# Fitting a nanobody to a helix and a strand

How does one protein grip a surface that is part oily, part charged and part bare backbone? That is the problem posed by this site on a helix-turn-helix transcriptional regulator from Bacillales, where a helix lies beside a strand. Nonpolar side chains favor burial, while polar groups that give up their water need new partners.

Target sequence: MRKWAEVKTSIESISDDRKKELEYLVGIVTVIREKRKQLGWTQQELAEKAGLKQSAIARLEGAAAIPSSTTMFKVAIALGLKIKLVEQED

The binder is a nanobody of 121 residues, with three variable loops, CDR1 to CDR3, on a supporting framework.

Starting design: QVQLQESGGGLVQAGGSLRLSCAASGTDVSRNFNGWYRQAPGKEREFVAAIISARIEIYADSVKGRFTISRDNAKNTVYLQMNSLKPEDTAVYYCAVFEYGEGPLDVTAYWGQGTQVTVSS

Backbone model:
Amino acid sequence: MRKWAEVKTSIESISDDRKKELEYLVGIVTVIREKRKQLGWTQQELAEKAGLKQSAIARLEGAAAIPSSTTMFKVAIALGLKIKLVEQED
Amino acid sequence: QVQLQESGGGLVQAGGSLRLSCAASGTDVSRNFNGWYRQAPGKEREFVAAIISARIEIYADSVKGRFTISRDNAKNTVYLQMNSLKPEDTAVYYCAVFEYGEGPLDVTAYWGQGTQVTVSS
């Protein structure tokens, strides 16, 4: 059985694109959660304002699954956030 | 030891511009996501802008179109360009760096000491 450190390094090396996708998700989720807390809203209140079930907010904030683009935009609109995608240059 | 130092604040007339800088040490801004927050007297700290891996920018509605977040990875520095400033933008502006831990949900926030921006009418 390989040690976790060896497995982590191998996974990190093989899945650079997957790691970046996860980093994007975690970054967006962090901003969303902090904005909800800043407004003093519960997950249920955010869900109601976004037209979603509370469980969808809980899954989004827990980074349990990649949300649909519709879910992401509904949440951003409810929180008063604008998300801009930019082309990355190396 | 992670340290963040904001600069570029000051007094400016309404309609003017300022560029804030946040020089980081002890962490690599290119491997993390970065943000700007602000706190006006008597109010809670509020989100202004964030940049995630140079591909995603997020802005509060109140600043969209007027403020632009950016970073210079070679200088390990995050910027906030503030145009068309209004008196309601008066606040202490804080730089934030969010470091990923070993797991994707393991995020640690580091904050600067802040720089004052005052917009006179």
């Amino acid at each position: 059985m390989r040690k976790w450190a060896e497995v982590k390094t191998s996974i990190e090396s093989i899945s650079d694109d997957r790691k970046k996708e996860l980093e994007y998700l975690v970054g967006i989720v962090t901003v969303i959660r902090e904005k909800r807390k800043q407004l003093g809203w519960t997950q249920q209140e955010l869900a109601e304002k976004a037209g979603l079930k509370q469980s969808a907010i809980a899954r989004l904030e827990g980074a349990a699954a990649i949300p649909s683009s519709t879910t992401m935009f509904k949440v951003a609109i409810a929180l008063g956030l604008k998300i801009k995608l930019v082309e990355q240059e190396d | 030891q992670v340290q963040l130092q904001e600069s570029g604040g000051g007094l400016v007339q309404a309609g003017g511009s300022l560029r804030l800088s946040c020089a980081a040490s002890g962490t690599d801004v290119s491997r993390n996501f970065n943000g700007w927050y602000r706190q006006a007297p008597g109010k809670e700290r509020e989100f202004v802008a964030a940049i995630i891996s140079a591909r995603i920018e997020i802005y509060a509605d109140s600043v969209k179109g007027r403020f632009t977040i950016s970073r210079d990875n070679a200088k390990n520095t995050v910027y906030l360009q503030m145009n068309s400033l209004k008196p309601e933008d008066t606040a202490v502006y804080y730089c934030a760096v969010f470091e990923y831990g070993e797991g994707p949900l393991d995020v640690t926030a580091y904050w600067g000491q802040g720089t004052q921006v005052t917009v006179s009418s």

Nothing here has been measured: the structures and all effects on binding are computed predictions. Residues are numbered sequentially along each chain, without an antibody numbering scheme. Each round mutates the running best, which is initially the starting design.

## Round 1: Ile52 to His

The binder's Ile52, in CDR2, rests against Tyr24, Gly27 and Ile28 of the target helix. Would the His variant be a stronger or a weaker candidate for binding?

Result: Much weaker, the prediction suggests. No reliable bound arrangement emerges. A flat, polar imidazole probably suits this nonpolar patch poorly.

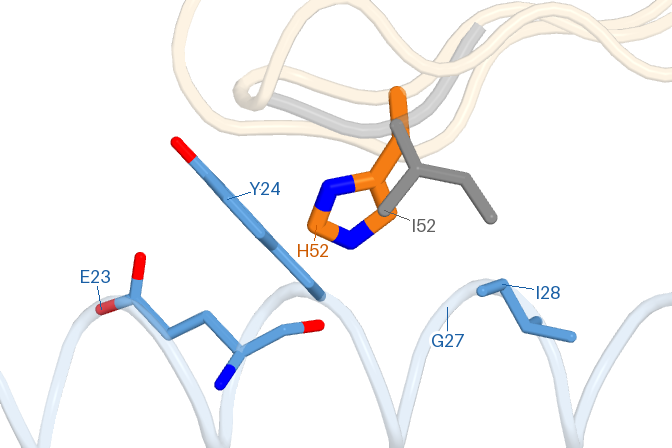
Ile52 to His near the target's Tyr24, Gly27 and Ile28, with the old side chain gray, the new one orange and target residues blue. Here and below, any dashes link polar atoms that lie close in one sampled model; the text counts only contacts that most of the models share.

## Round 2: Ala54 to Pro, Glu57 to Leu, Tyr100 to Pro, Glu102 to Gly

In CDR2, Ala54 touches the target's Gln88, while Glu57 pairs backbones with its Lys84 and touches its Val86. In CDR3, Tyr100 lies against the target's Glu23 and Val26, hydrogen bonding to the Glu23 backbone, and Glu102 grazes its Lys8. Could these mutations tighten the hold?

Result: No, the predicted hold is far looser, and the binder's position becomes uncertain. Losing the tyrosine's ring and hydrogen bond is a plausible cause, but four simultaneous changes prevent assigning blame.

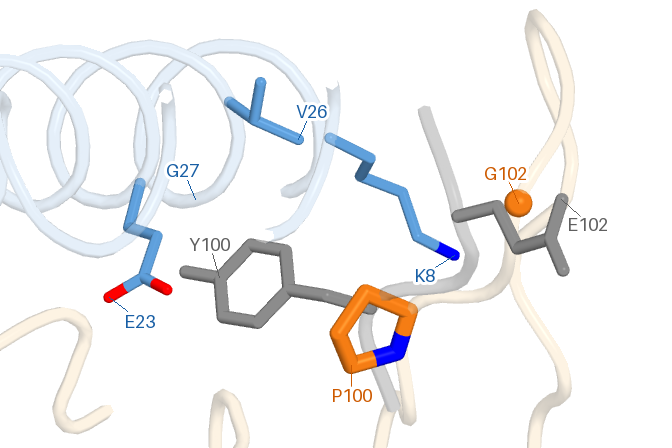
Tyr100 to Pro and Glu102 to Gly, overlaid on the earlier pose near the target's Lys8, Glu23 and Val26.

## Round 3: Ile52 to Tyr, Ile56 to His, Glu57 to Arg, Leu105 to Ser

The binder's Ile52 and Ile56 both meet the target's Tyr24 and Ile28, and Ile56 also reaches its Leu85. Glu57 lies along the target strand, and Leu105, in CDR3, touches the target's Gly62 and Ala63. True or false: this variant no longer binds as well as the running best.

Result: True, it is predicted to bind far less well. The model cannot place it with confidence. Three aliphatic side chains acquire polar groups, which may together spoil the nonpolar packing.

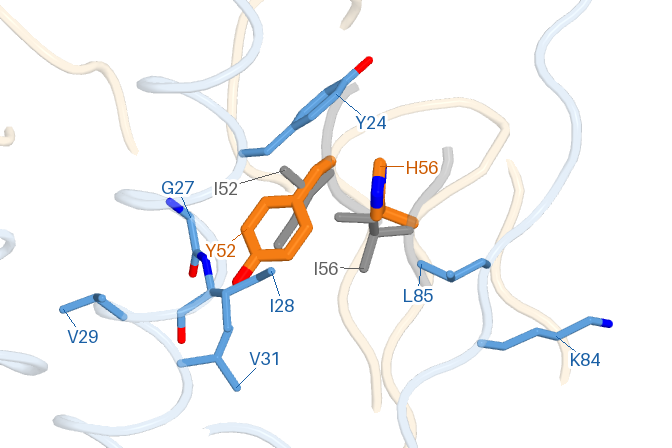
Ile52 to Tyr and Ile56 to His, overlaid on the earlier pose near the target's Tyr24, Ile28 and Leu85.

## Round 4: Glu57 to Ile

The binder's Glu57 hydrogen bonds, backbone to backbone, with the target's Lys84 and leans on its Val86. Does binding get worse or better with Ile?

Result: Worse, most likely, according to the model. Ile57 keeps both interactions, so the contacts do not explain the decline.

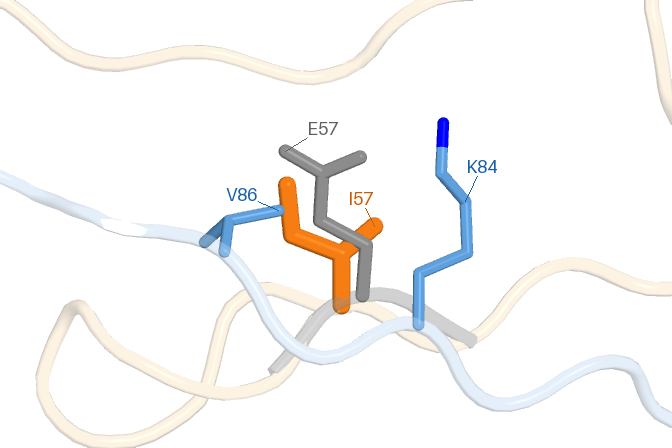
Glu57 to Ile beside the target's Lys84 and Val86.

## Round 5: Tyr100 to Arg

The binder's Tyr100 covers the target's Glu23 and Val26 and bonds to the Glu23 backbone. Is the Arg variant predicted to bind more strongly?

Result: No, it appears to bind more weakly, and no convincing complex forms in the model. Arginine might seem a natural partner for glutamate, but its flexible chain probably cannot reproduce the fit of a rigid, hydroxyl-tipped ring.

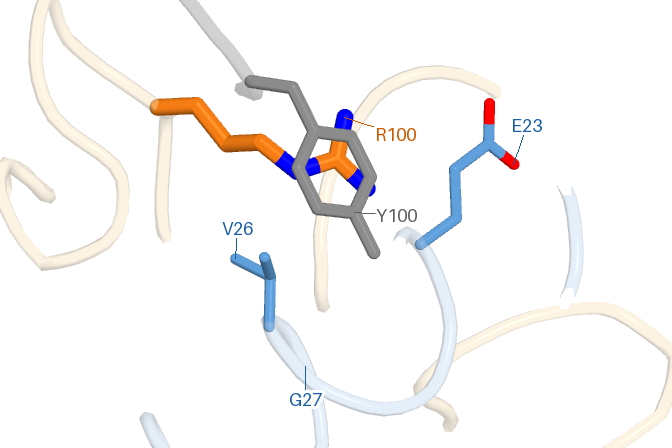
Tyr100 to Arg near the target's Glu23, Val26 and Gly27.

## Round 6: Phe33 to Leu, Arg55 to Glu, Ile56 to Asp, Glu57 to Asn

Phe33, in CDR1, sits on the target's Gly27 and Thr30. The binder's Arg55 hydrogen bonds to the target's Tyr24, Gln88 and Val86 backbone, Ile56 occupies the nonpolar patch, and Glu57 follows the strand. Is this variant a weaker or stronger partner?

Result: Far weaker, the computation indicates, with no dependable pose. Burying aspartate beside the target's Ile28 and Leu85 should be costly, although this round does not isolate that mutation.

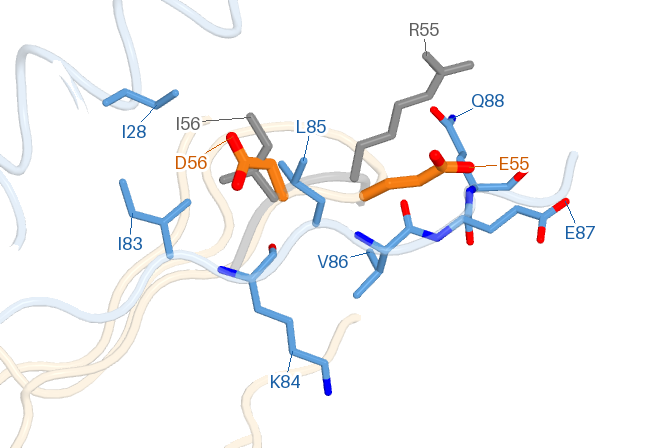
Ile56 to Asp and Arg55 to Glu, overlaid on the earlier pose near the target's Ile28, Leu85, Val86 and Gln88.

## Round 7: Ser53 to Leu, Arg55 to Ile, Glu57 to Asp, Leu105 to Val

The binder's Ser53 and Arg55 both touch the target's Tyr24, with Arg55 also bonding to its Gln88. Glu57 meets the target strand, and Leu105 the target's Gly62 and Ala63. Would this variant be a stronger or a weaker candidate?

Result: Much weaker, it seems from the prediction, which leaves the complex unresolved. Crowding near the target's Tyr24 and the loss of arginine's side-chain hydrogen bonds could both contribute.

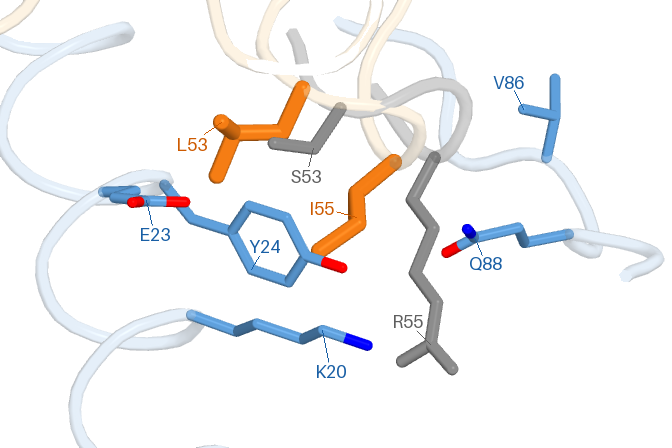
Arg55 to Ile and Ser53 to Leu, overlaid on the earlier pose near the target's Tyr24, Val86 and Gln88.

## Round 8: Ala109 to Lys

Ala109, in CDR3, makes no lasting contact with the target. Could Lys give the binder a tighter hold?

Result: Yes, a tighter hold is predicted, and this variant becomes the running best. Lys109 forms a salt bridge with the target's Glu34. Elsewhere, the binder's Leu105 gains contact with the target's Val26, and Arg55 loses its hydrogen bond to the target's Gln88. The gain probably comes from a long, positive side chain reaching an acid that alanine cannot.

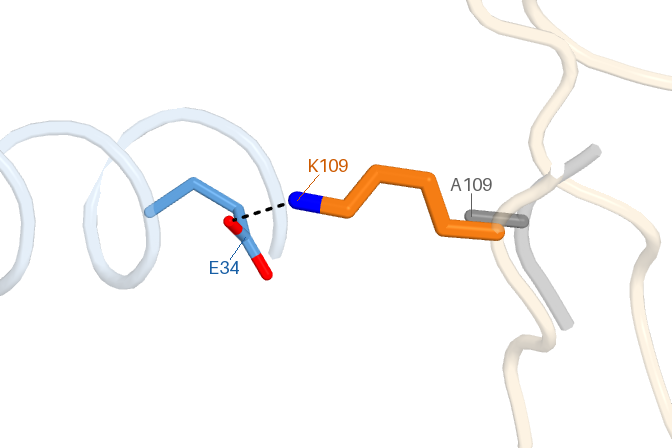
Ala109 to Lys beside the target's Glu34.

## Round 9: Ala50 to Val, Ser53 to Glu, Glu57 to Leu, Ile58 to Arg

In CDR2, Ala50 brushes the target's Val31, Ser53 touches its Tyr24, and Glu57 meets its Lys84 and Val86. The binder's Ile58 nestles among the target's Ile28, Val31, Leu81 and Ile83. True or false: this variant binds less well than the running best.

Result: True, and the predicted loss is large. No trustworthy arrangement is found. Arginine's charge among four nonpolar residues is the leading suspect, though the other mutations may share responsibility.

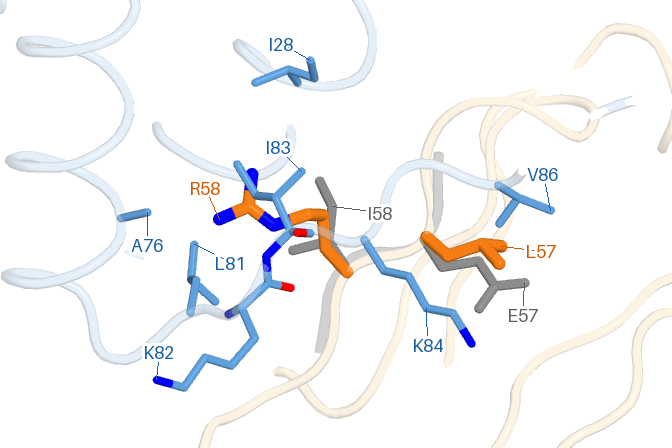
Ile58 to Arg and Glu57 to Leu, overlaid on the earlier pose near the target's Ile28, Leu81, Ile83 and Lys84.

## Round 10: Phe33 to Tyr, Ile52 to Pro, Ile56 to Leu, Val107 to Met

The binder's Phe33 covers the target's Gly27 and Thr30, and Ile52 and Ile56 share its Tyr24 and Ile28. Val107, in CDR3, skims the target's Val26 and Thr30. Does binding get worse or better?

Result: Much worse, in the model's estimate. Tyr33 touches the target's Thr30 and Val31, and Met107 its Thr30, but Pro52 keeps only Gly27 and Leu56 only Ile28. The binder's Tyr100 also lets go of the target's Glu23, and Leu105 of its Val26. Shape evidently matters as well as oiliness, since positions 52 and 56 stay nonpolar yet both lose the target's Tyr24.

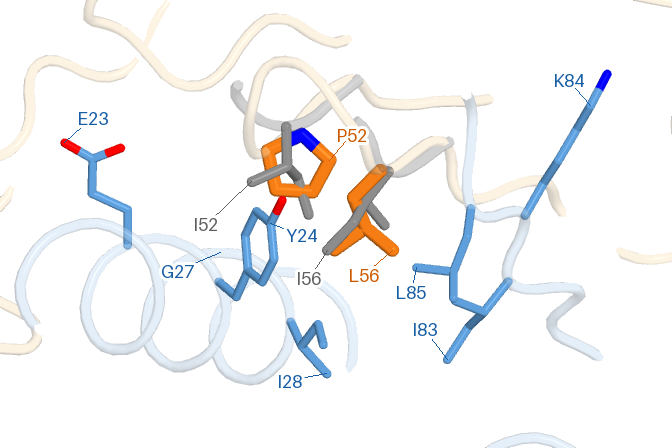
Ile56 to Leu and Ile52 to Pro near the target's Tyr24, Gly27 and Ile28.

## Round 11: Ile52 to Val

The binder's Ile52 spans the target's Tyr24, Gly27 and Ile28, and valine is one carbon smaller. Is this variant predicted to bind more strongly?

Result: No, it appears to bind more weakly. Val52 reaches only Gly27. The binder's Phe33 and Tyr59 pick up the target's Val31 and Lys84, respectively, but Ile58 loses the target's Ile83 and Tyr100 loses its Glu23. Isoleucine's extra carbon seems to help seat the wider interface.

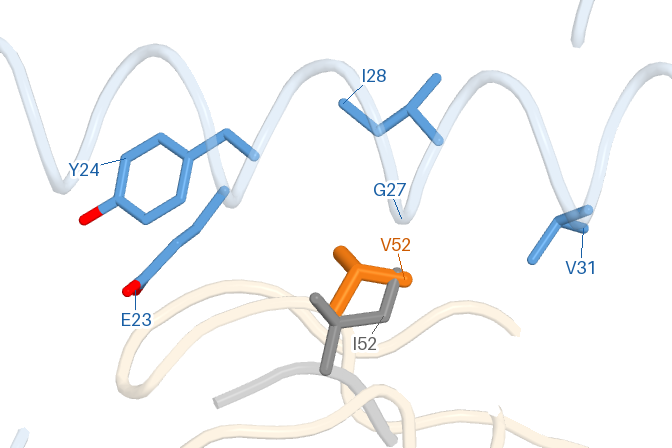
Ile52 to Val near the target's Tyr24, Gly27 and Ile28.

## Round 12: Tyr100 to Phe

The binder's Tyr100 touches the target's Glu23 and Val26 and bonds to the Glu23 backbone. Phenylalanine is the same ring without the hydroxyl. Is this variant a weaker or stronger partner?

Result: Weaker, the prediction says. Phe100 keeps Val26 and finds the target's Trp4, but loses Glu23 and the hydrogen bond. The binder's Leu105 also slips off Val26. The hydroxyl probably holds the ring in place, which with round 5 suggests that both parts matter.

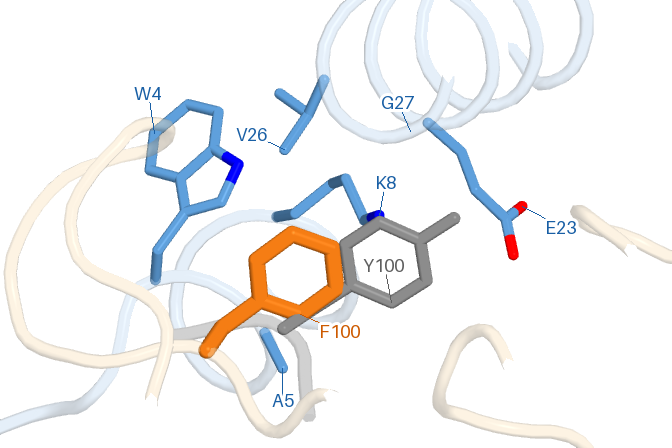
Tyr100 to Phe near the target's Trp4, Glu23 and Val26.

## Round 13: Ser53 to Arg, Glu57 to Tyr, Ile58 to Met, Pro104 to Tyr

The binder's Ser53 touches the target's Tyr24, Glu57 its strand, and Ile58 the nonpolar cluster between helix and strand. Pro104, in CDR3, has no persistent contact. Would this variant be a stronger or a weaker candidate?

Result: Far weaker, by the model's account, with no settled binding position. Added bulk may disturb the close fit of CDR2, but no single mutation can be blamed.

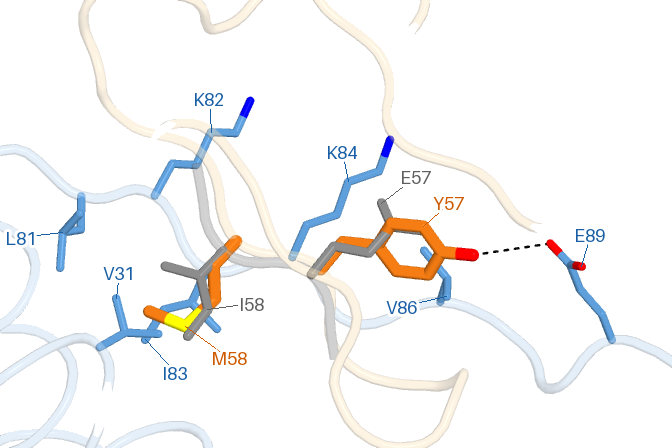
Ile58 to Met and Glu57 to Tyr near the target's Val31, Leu81, Ile83, Lys84 and Val86.

## Round 14: Glu57 to Leu

The binder's Glu57 pairs backbones with the target's Lys84 and rests on both Lys84 and Val86. Could Leu alone tighten the hold?

Result: Yes, the computed hold is tighter, and Leu57 joins Lys109 in the running best. It keeps the same contacts, while the binder's Arg55 stops packing against the target's Tyr24, so the contacts do not explain the gain. Leucine may suit valine and lysine's hydrocarbon stem, but isoleucine fared worse in round 4, so shape probably matters too. The losses in rounds 2 and 9 likely stem from leucine's companions.

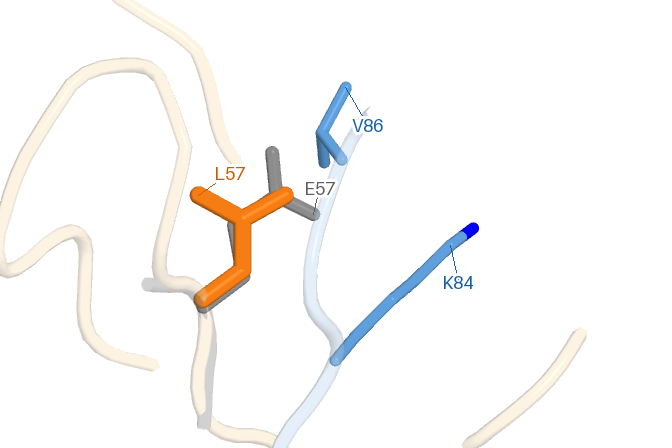
Glu57 to Leu beside the target's Lys84 and Val86.

## Round 15: Asn34 to Gln, Ala54 to Pro, Phe98 to Tyr, Glu102 to Pro

The binder's Asn34, in CDR1, has no stable contact, and Ala54 now just grazes the target's Val86. In CDR3, Phe98 touches the target's Thr30, and Glu102 makes a backbone hydrogen bond to its Lys8. True or false: this variant no longer binds as well as the running best.

Result: False; it is predicted to bind better, and all four mutations carry forward. Tyr98 keeps Thr30 and both touches and hydrogen bonds to the target's Glu34. The binder's Gln34 still has no regular partner, Pro54 still grazes Val86, and Pro102 loses Lys8. The new hydroxyl is an appealing explanation, as is loop stiffening by proline, but neither is tested alone.

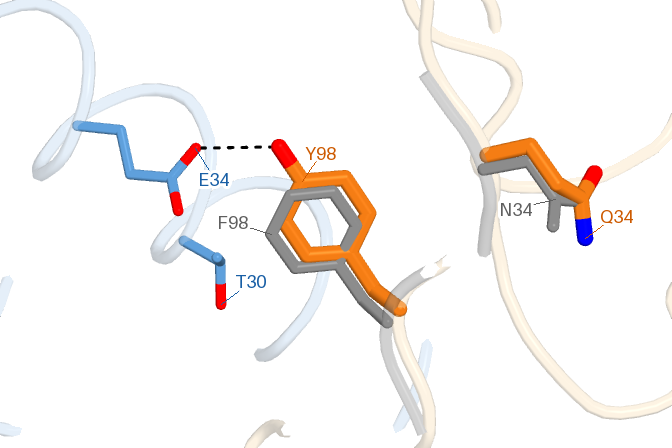
The binder's Phe98 to Tyr and Asn34 to Gln near the target's Thr30 and Glu34.

## Round 16: Pro104 to Leu

The binder's Pro104 now lightly touches the target's Val26 and Ala63. Does binding get worse or better with Leu?

Result: Most likely neither; the prediction is about the same, and the running best keeps proline. Leu104 packs more fully against both residues, but a more flexible loop may offset that benefit.

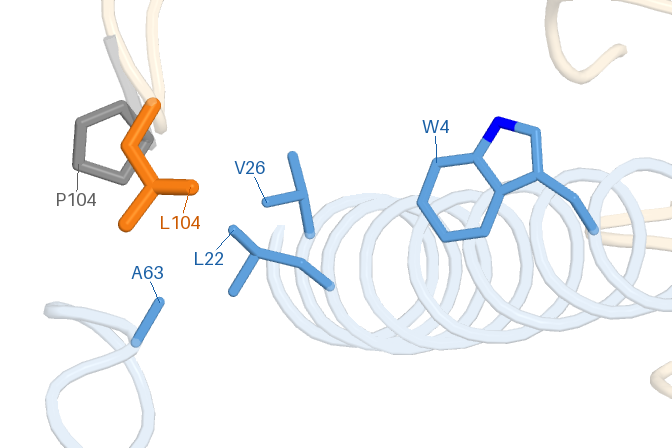
Pro104 to Leu near the target's Val26 and Ala63.

## What this target wants

The best design overall comes from round 15. It carries Gln34, Pro54, Leu57, Tyr98, Pro102 and Lys109, has a confidently modelled interface, and is predicted to bind far better than the start.

Final design: QVQLQESGGGLVQAGGSLRLSCAASGTDVSRNFQGWYRQAPGKEREFVAAIISPRILIYADSVKGRFTISRDNAKNTVYLQMNSLKPEDTAVYYCAVYEYGPGPLDVTKYWGQGTQVTVSS

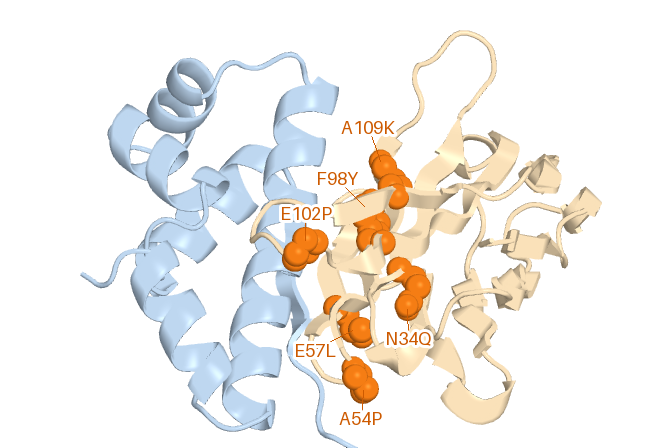
The final complex, with the target pale blue, the binder pale orange and side chains that differ from the start as orange spheres.

The predictions favor a closely fitted nonpolar core. The binder's Ile52, Ile56 and Ile58 cover the target's Tyr24, Ile28, Val31, Leu81 and Leu85, flanked by Phe33 and Phe47. The evidence is clearest at position 52, where even valine falls short of isoleucine.

Along the target strand, the binder's Arg55, Leu57, Tyr59 and Asp61 pair backbones with Val86, Lys84, Lys82 and Gly80, respectively, and Asp61 adds a salt bridge to Lys82. Leucine is the favored side chain at position 57.

Around this core, the predictions favor well-placed polar groups: the binder's Tyr100 for the target's Glu23 backbone, and its Lys109, Tyr98 and Tyr37 for the target's Glu34. They argue against shrinking the core, putting polar or charged groups into it, removing the Tyr100 hydroxyl, or assuming that more contact alone means a better design.